Q: The target is a thiamine-binding protein domain-containing protein from Methanobrevibacter: MILVDFGVVPIGTKETDLGKYVAVAVQAIKESGLKYELTGMGTQIEAQNLDEVYEAVKTAQEAVFDIGANRVFTVLKIDDRRDKKDRGLQDKVATVNEILD

The starting nanobody, numbered sequentially like the target, is: QVQLVESGGGLVQAGGSLRLSCAASGFTTDTLFTAWFRRAPGKEREFVAAIFVSSDATFYTDSVKGRFTISRDHAKNTVSLQMNSLRPEDTAVYYCATRNIRGRSKYWGQGTRVTVSA

In silico complex, binder last:
């Protein structure tokens, strides 16, 4: 399973309110069909392989340019867990859910 | 191959309304959104409005928000832009465009002219 933290920051736009650029990027992630969750600092994504991640992020970044951005700073943090030994994902999910409740 | 044809442009007085249509032909199963852009004389093309194919979520540039409405007709495979309370600064050639879900491909129509007189 691959966990991703994705954020996009348009640079040099005329507006100071960047909300529409972030919203269009999130909408593009939603339309790509990957499981996602919005957070205050970005968009969390679950994927089965790296190709899905990069295609979804590329699509989201292109959508930001489409609505008028001229420069975009994109941050992508990838946790690619191929560990087969344990159930750490269930333990971490349970821990995160307890924190978020 | 996607082909886009815009219609509905014309001359209108300030405060008036126009409805633009964008007809798509060819197969479009991979389309992310359909959008309207405009190009005023001597200026670069700018974003106006977009509608996402799966969700019908809409986005507008600030200068048209509340005056323009983008909508989609699934049965006719058309996207419309209802333009109300038109201003002289809305004068431009309006282009319909689509973005696919994969890659960087964007397809453009040839444009329809809108002129708003004072």
């Amino acid at each position: 399973m691959i966990l991703v933290d994705f954020g996009v920051v348009p640079i040099g736009t005329k507006e100071t309110d960047l909300g529409k650029y972030v919203a269009v990027a999130v909408q593009a992630i939603k339309e790509s069909g990957l499981k996602y969750e919005l957070t205050g600092m970005g968009t969390q994504i679950e994927a089965q392989n790296l190709d899905e991640v990069y295609e979804a992020v590329k699509t989201a970044q292109e959508a930001v340019f489409d609505i008028g951005a001229n420069r975009v700073f994109t941050v992508l943090k990838i946790d690619d867990r191929r560990d087969k030994k344990d159930r750490g994902l269930q333990d971490k999910v349970a821990t995160v859910n307890e924190i978020l409740d | 191959q996607v082909q886009l044809v815009e219609s509905g442009g014309g001359l209108v007085q300030a405060g008036g309304s126009l409805r633009l249509s964008c007809a798509a032909s060819g197969f479009t199963t991979d389309t992310l959104f359909t959008a309207w852009f405009r190009r005023a004389p001597g200026k670069e093309r700018e974003f106006v409005a977009a509608i996402f194919v799966s969700s019908d979520a809409t986005f507008y540039t600030d200068s048209v928000k509340g005056r323009f409405t983008i909508s989609r007709d699934h049965a006719k495979n058309t996207v419309s832009l209802q333009m109300n309370s038109l201003r002289p600064e809305d004068t431009a050639v309006y282009y319909c465009a689509t973005r696919n879900i994969r890659g960087r491909s964007k397809y453009w129509g040839q444009g329809t002219r809108v002129t708003v007189s004072a």

A: Every structure and binding outcome here is a computational prediction, not a measurement.

Q: I only have budget for mutants that improve binding. Does R99K with K106Y qualify?

A: It doesn't; predicted binding is flat. In the binder's CDR3, Lys99 keeps the arginine's salt bridges to target Glu62 and Asp66, while Tyr106 trades a salt bridge with Asp66 for a hydrogen bond. Both acids still have partners, which may explain the tie. The parent sequence, meaning the best design so far, stays unchanged.

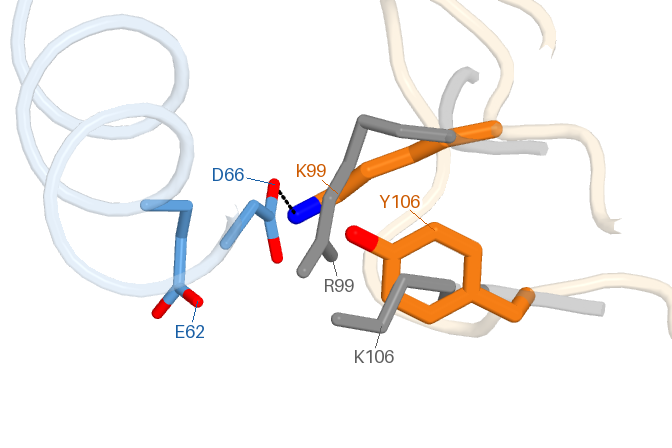
R99K and K106Y beside target Glu62 and Asp66, with old side chains gray, new ones orange and target residues blue. Only one of the repeated predictions is pictured each time, with dashes for its possible hydrogen bonds; some don't hold up in repeat predictions, and the text doesn't count them.

Q: I'm tempted to drop I101V. Would that mean missing a better binder?

A: No, it is predicted to bind about the same. This CDR3 residue hydrogen-bonds to target Thr59 through its backbone, which the smaller valine also does.

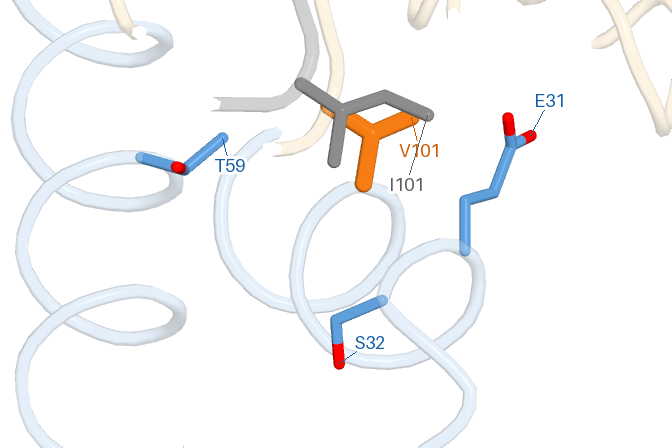
I101V with target Glu31, Ser32 and Thr59.

Q: Is this binder improved by K106R?

A: It appears not; computed binding hardly changes. Arginine preserves the lysine's packing and salt bridge with target Asp66, so either positive side chain seems to serve. Binder Arg104 also ends up near the like-charged target Lys58.

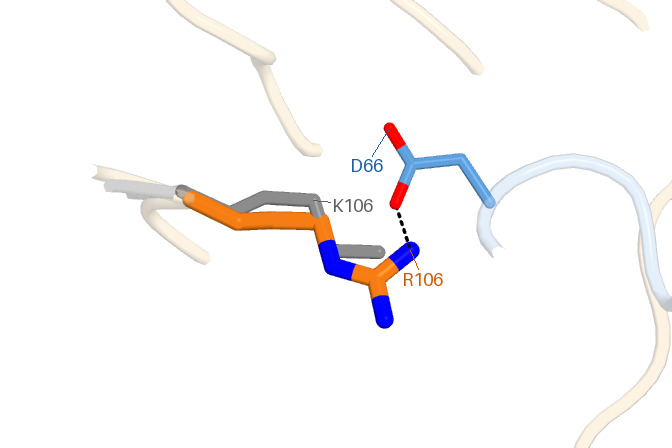
K106R with target Asp66.

Q: How does F52G fare compared with the parent sequence?

A: It fares far worse in the prediction. Phe52, in CDR2, lies against Val24, Gln27 and Glu31 on a target helix. Glycine removes that side chain and makes the backbone more flexible, and no reliable bound arrangement emerges. The ring probably helps seat the binder.

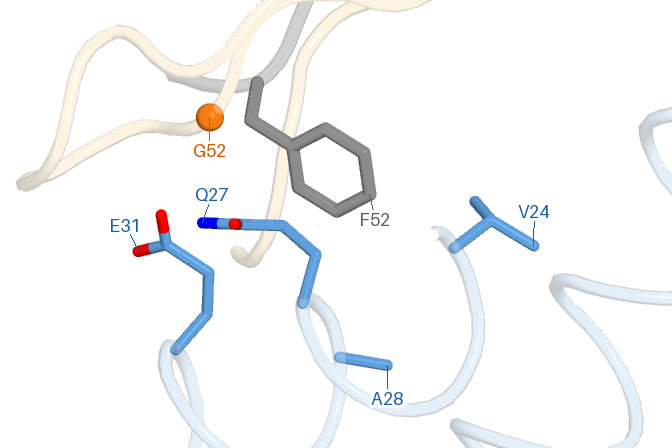
F52G with target Val24, Gln27, Ala28 and Glu31.

Q: Is the interaction likely to be reinforced by L32N with F52T?

A: No, it is predicted to be undermined. In CDR1, Leu32 rests on target Ala28 and Glu31, whereas Asn32 only grazes Thr59, Ala63 and Asp66. Binder Thr52 replaces the ring's packing with a hydrogen bond to Glu31. The binder shifts, bringing its Phe37 onto target Ile67 but losing the backbone bond to Thr59. Reduced hydrophobic packing is a plausible cause, though the substitutions' effects can't be separated here.

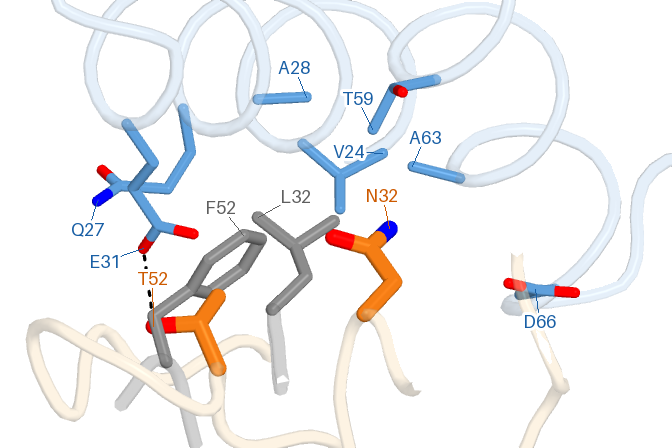
L32N and F52T with target Val24, Gln27, Ala28, Glu31, Thr59, Ala63 and Asp66.

Q: Does R102K with R104K earn a place in my budget?

A: It doesn't; modelled binding is level. CDR3 position 102 only brushes the target either way. Lys104 gives up the arginine's salt bridge to target Glu62 and lies against the positive target Lys58. That looks unfavorable, so the tie suggests this bridge is dispensable.

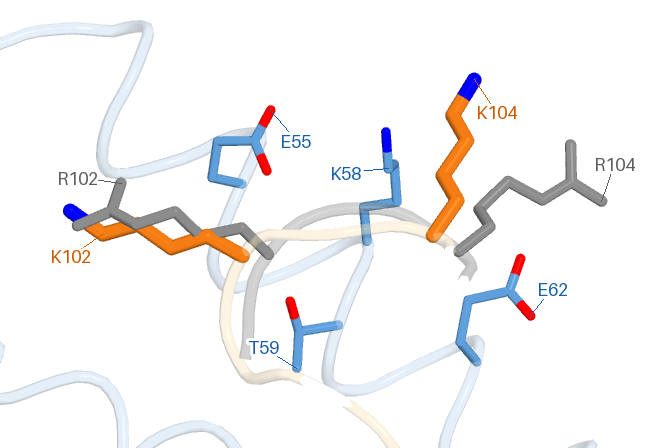
R102K and R104K with target Glu55, Lys58, Thr59 and Glu62.

Q: Would I miss a better binder by dropping I101K?

A: Yes, keep it; it is predicted to bind better, and it joins the parent sequence. Lysine makes the same backbone hydrogen bond to target Thr59 as isoleucine, so the contacts don't explain the gain. Extra positive charge may suit this acid-rich surface.

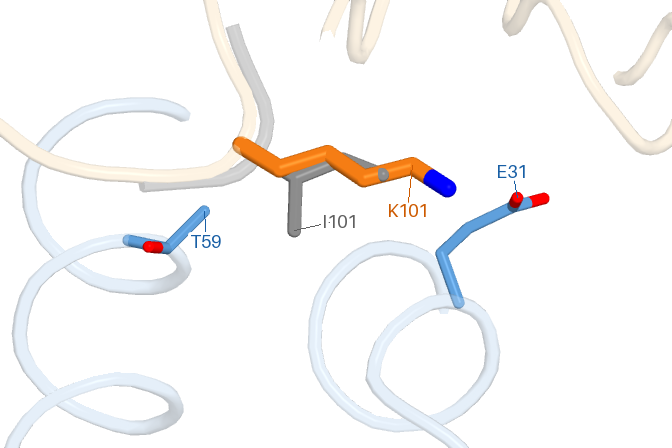
I101K with target Glu31 and Thr59.

Q: Is the new parent sequence improved by L32K with A57G?

A: It appears not; predicted binding worsens sharply. Binder Leu32 touches target Glu31, and Ala57 in CDR2 touches target Gln27, but neither replacement holds a stable contact. Binder Phe33 and Phe52 rearrange their packing, and Lys101 loses its backbone bond to target Thr59. Removing nonpolar contacts may unsettle the loops, with either substitution or both responsible.

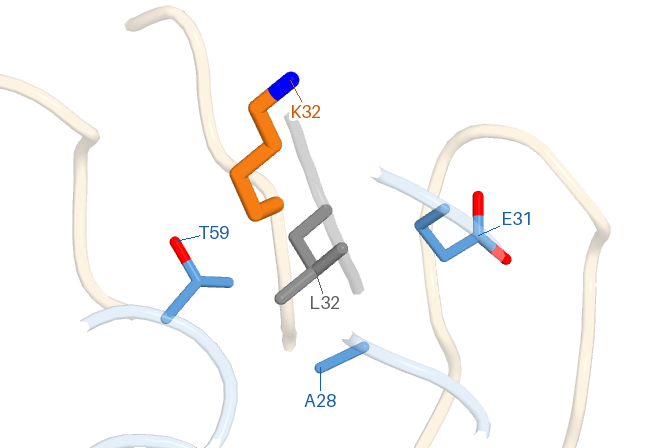
L32K with target Ala28, Glu31 and Thr59.

Q: How does F52T fare on its own?

A: It is predicted to fare worse. Of the ring's target partners, Val24, Gln27 and Glu31, threonine keeps only Gln27. Some new contacts form, but binder Ala57 and Phe59 leave Gln27, and Ser55 loses its hydrogen bond to Glu31. Threonine seems a poor stand-in for the broad ring.

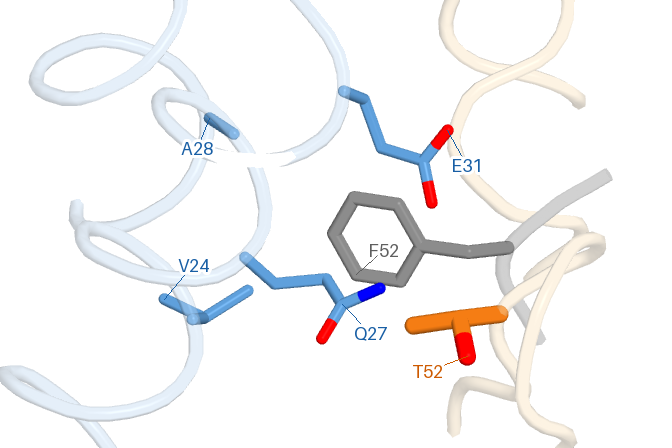
F52T with target Val24, Gln27, Ala28 and Glu31.

Q: Is F52M likely to reinforce the interaction?

A: No, the prediction has it weakened. Methionine also retains only target Gln27, and the same neighboring contacts disappear, although binder Phe59 and Tyr60 now reach target Lys20. A flexible hydrophobic chain apparently doesn't reproduce the ring's fit in this setting.

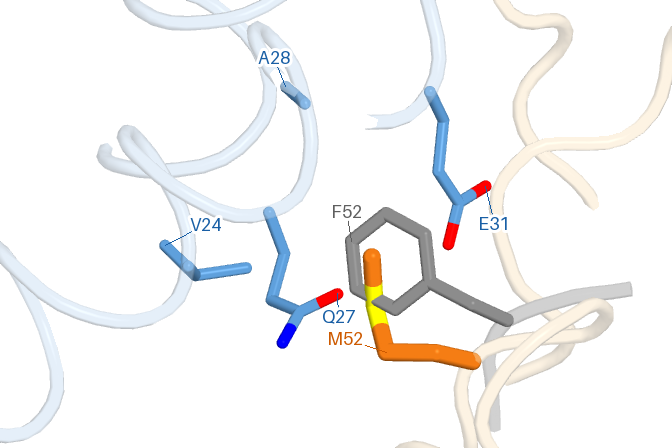
F52M with target Val24, Gln27, Ala28 and Glu31.

Q: Does F52L qualify for my budget?

A: It doesn't; predicted binding falls steeply. Where phenylalanine covers target Val24, Gln27 and Glu31, the leucine mutant cannot be placed with confidence. Leucine is hydrophobic too, so shape may be the difficulty, but there are no dependable contacts to confirm that.

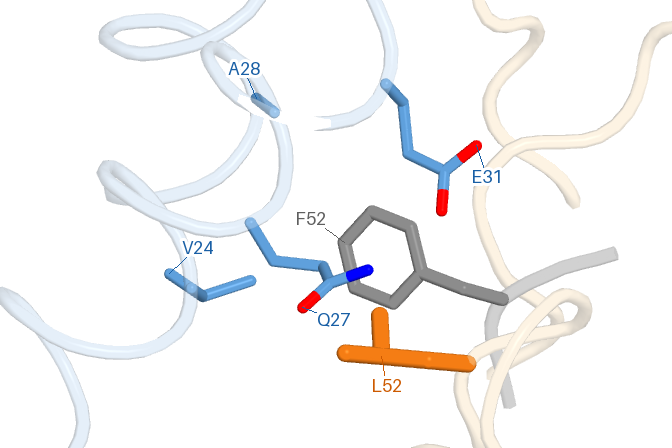
F52L with target Val24, Gln27, Ala28 and Glu31.

Q: If I leave R102K off the panel, do I lose a better binder?

A: No, expected binding is about the same. Binder Lys102 settles against target Glu55, which arginine only skims. The charge is conserved, and the closer contact seems to add little.

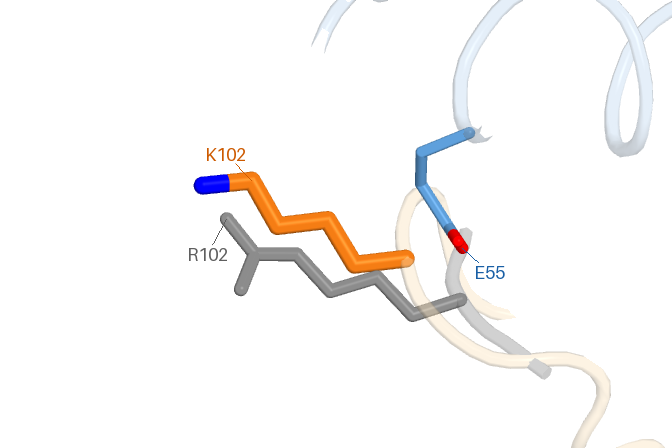
R102K with target Glu55.

Q: Does S54D improve the binder?

A: It appears not; predicted binding stays level. Ser54 in CDR2 hydrogen-bonds to target Glu31. Aspartate instead puts a negative charge against that acid, and binder Leu32 loses contact with it. The contacts don't explain why this is tolerated.

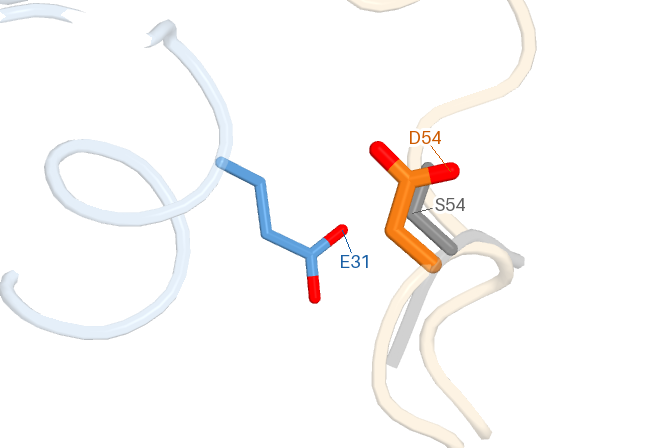
S54D with target Glu31.

Q: How does F33L with F52L compare with the parent sequence?

A: It fares better in the prediction, and both substitutions are carried forward. Leu33 in CDR1 keeps the phenylalanine's contacts with target Ala63 and Asp66, while Leu52 retains only Gln27. The binder shifts: its framework Phe47 gains target Asp66 and Gly68, its Leu32 reaches Gln27, and its Ser54 and Ser55 lose their hydrogen bonds.

F52L alone is predicted to be far worse in the same parent sequence, so its effect depends on position 33. Perhaps shrinking both side chains permits a seating that shrinking only residue 52 cannot. What F33L does alone is unknown.

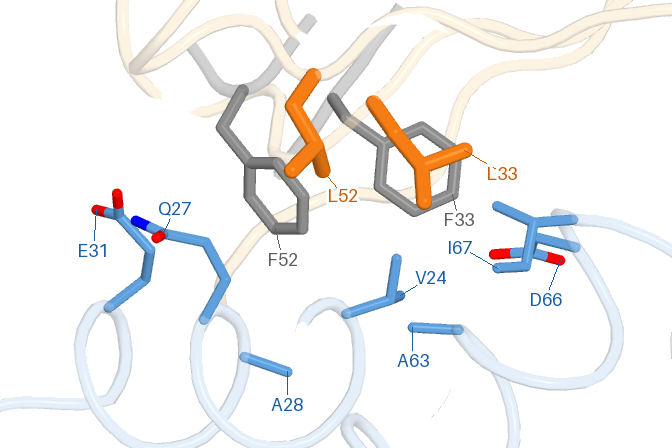
F33L and F52L with target Val24, Gln27, Glu31, Ala63 and Asp66.

Q: Is the interaction likely to be reinforced by G103T?

A: Yes, it is predicted to be reinforced, and G103T enters the parent sequence. Gly103 in CDR3 makes a backbone hydrogen bond to target Glu55, while threonine has no lasting target contact. Instead, binder Arg104 gains a salt bridge to Glu55 and a hydrogen bond to its backbone. Binder Ser54 regains target Glu31, although Leu32 and Leu33 shed some packing. The benefit is probably indirect, with threonine restricting the loop in a way that positions Arg104.

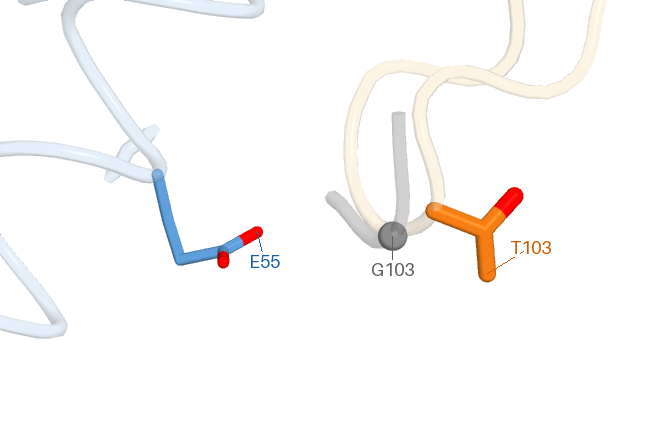
G103T with target Glu55.

Q: Is K101Y with R104N an improvement I should budget for?

A: It isn't; computed binding is flat. Binder Tyr101 still touches target Glu31 but lacks the salt bridge that Lys101 makes in this parent sequence. Asn104 keeps only target Thr59, giving up Glu55 and escaping the like charge of Lys58. New packing by binder Leu32 on target Gln27, and Phe59 on Val24, may offset the losses.

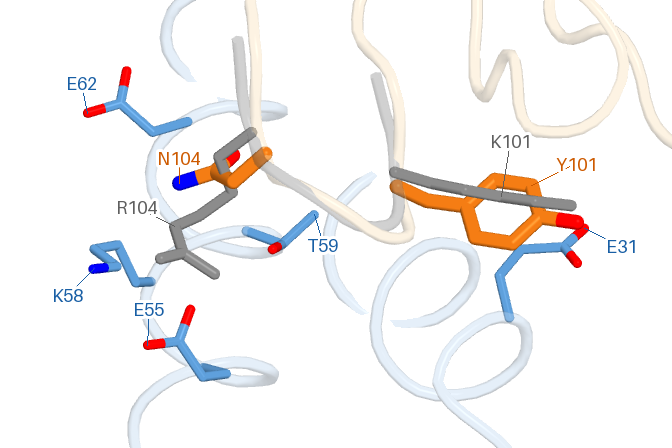
K101Y and R104N with target Glu31, Glu55, Lys58, Thr59 and Glu62.

Q: Which design is best overall?

A: The one carrying F33L, F52L, I101K and G103T. It is predicted to bind far better than the starting nanobody, with moderate confidence in its modelled interface. Its sequence is: QVQLVESGGGLVQAGGSLRLSCAASGFTTDTLLTAWFRRAPGKEREFVAAILVSSDATFYTDSVKGRFTISRDHAKNTVSLQMNSLRPEDTAVYYCATRNKRTRSKYWGQGTRVTVSA

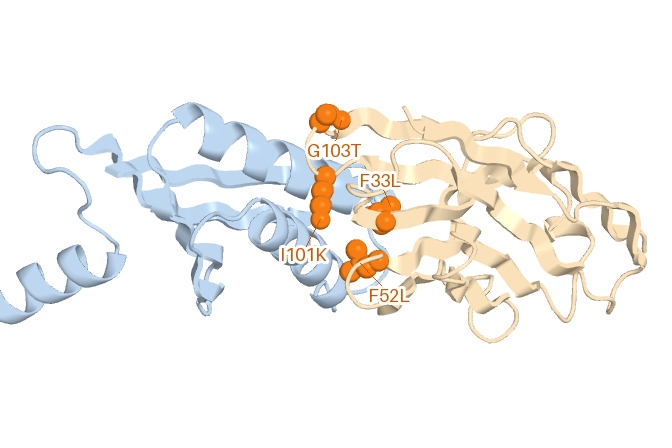
The whole final complex, with the target pale blue, the binder pale orange and side chains that differ from the start as orange spheres.

Q: What does this target want from a binder?

A: The predictions favor a positively charged CDR3 facing the acids on the target's helices. Binder Arg99 pairs with target Glu62 and Asp66, Lys101 with Glu31, Arg104 with Glu55, and Lys106 with Asp66, while binder Thr103 seems to help by shaping the loop. Swapping lysine and arginine gains nothing, and not every salt bridge is needed.

They also favor hydrophobic packing, with binder Leu32 on target Ala28, Leu33 on Asp66 and Leu52 on Gln27. From the framework, Phe47 covers target Asp66 to Gly68, and Phe59 meets target Lys20 and Ile67.

They disfavor replacing binder Phe52 with glycine, threonine, methionine or leucine while Phe33 remains. Polar or charged residues at binder position 32 also merit caution, though that evidence comes only from double mutants. Above all, the predictions favor choosing binder positions 33 and 52 together, with leucine at both the best pairing tried.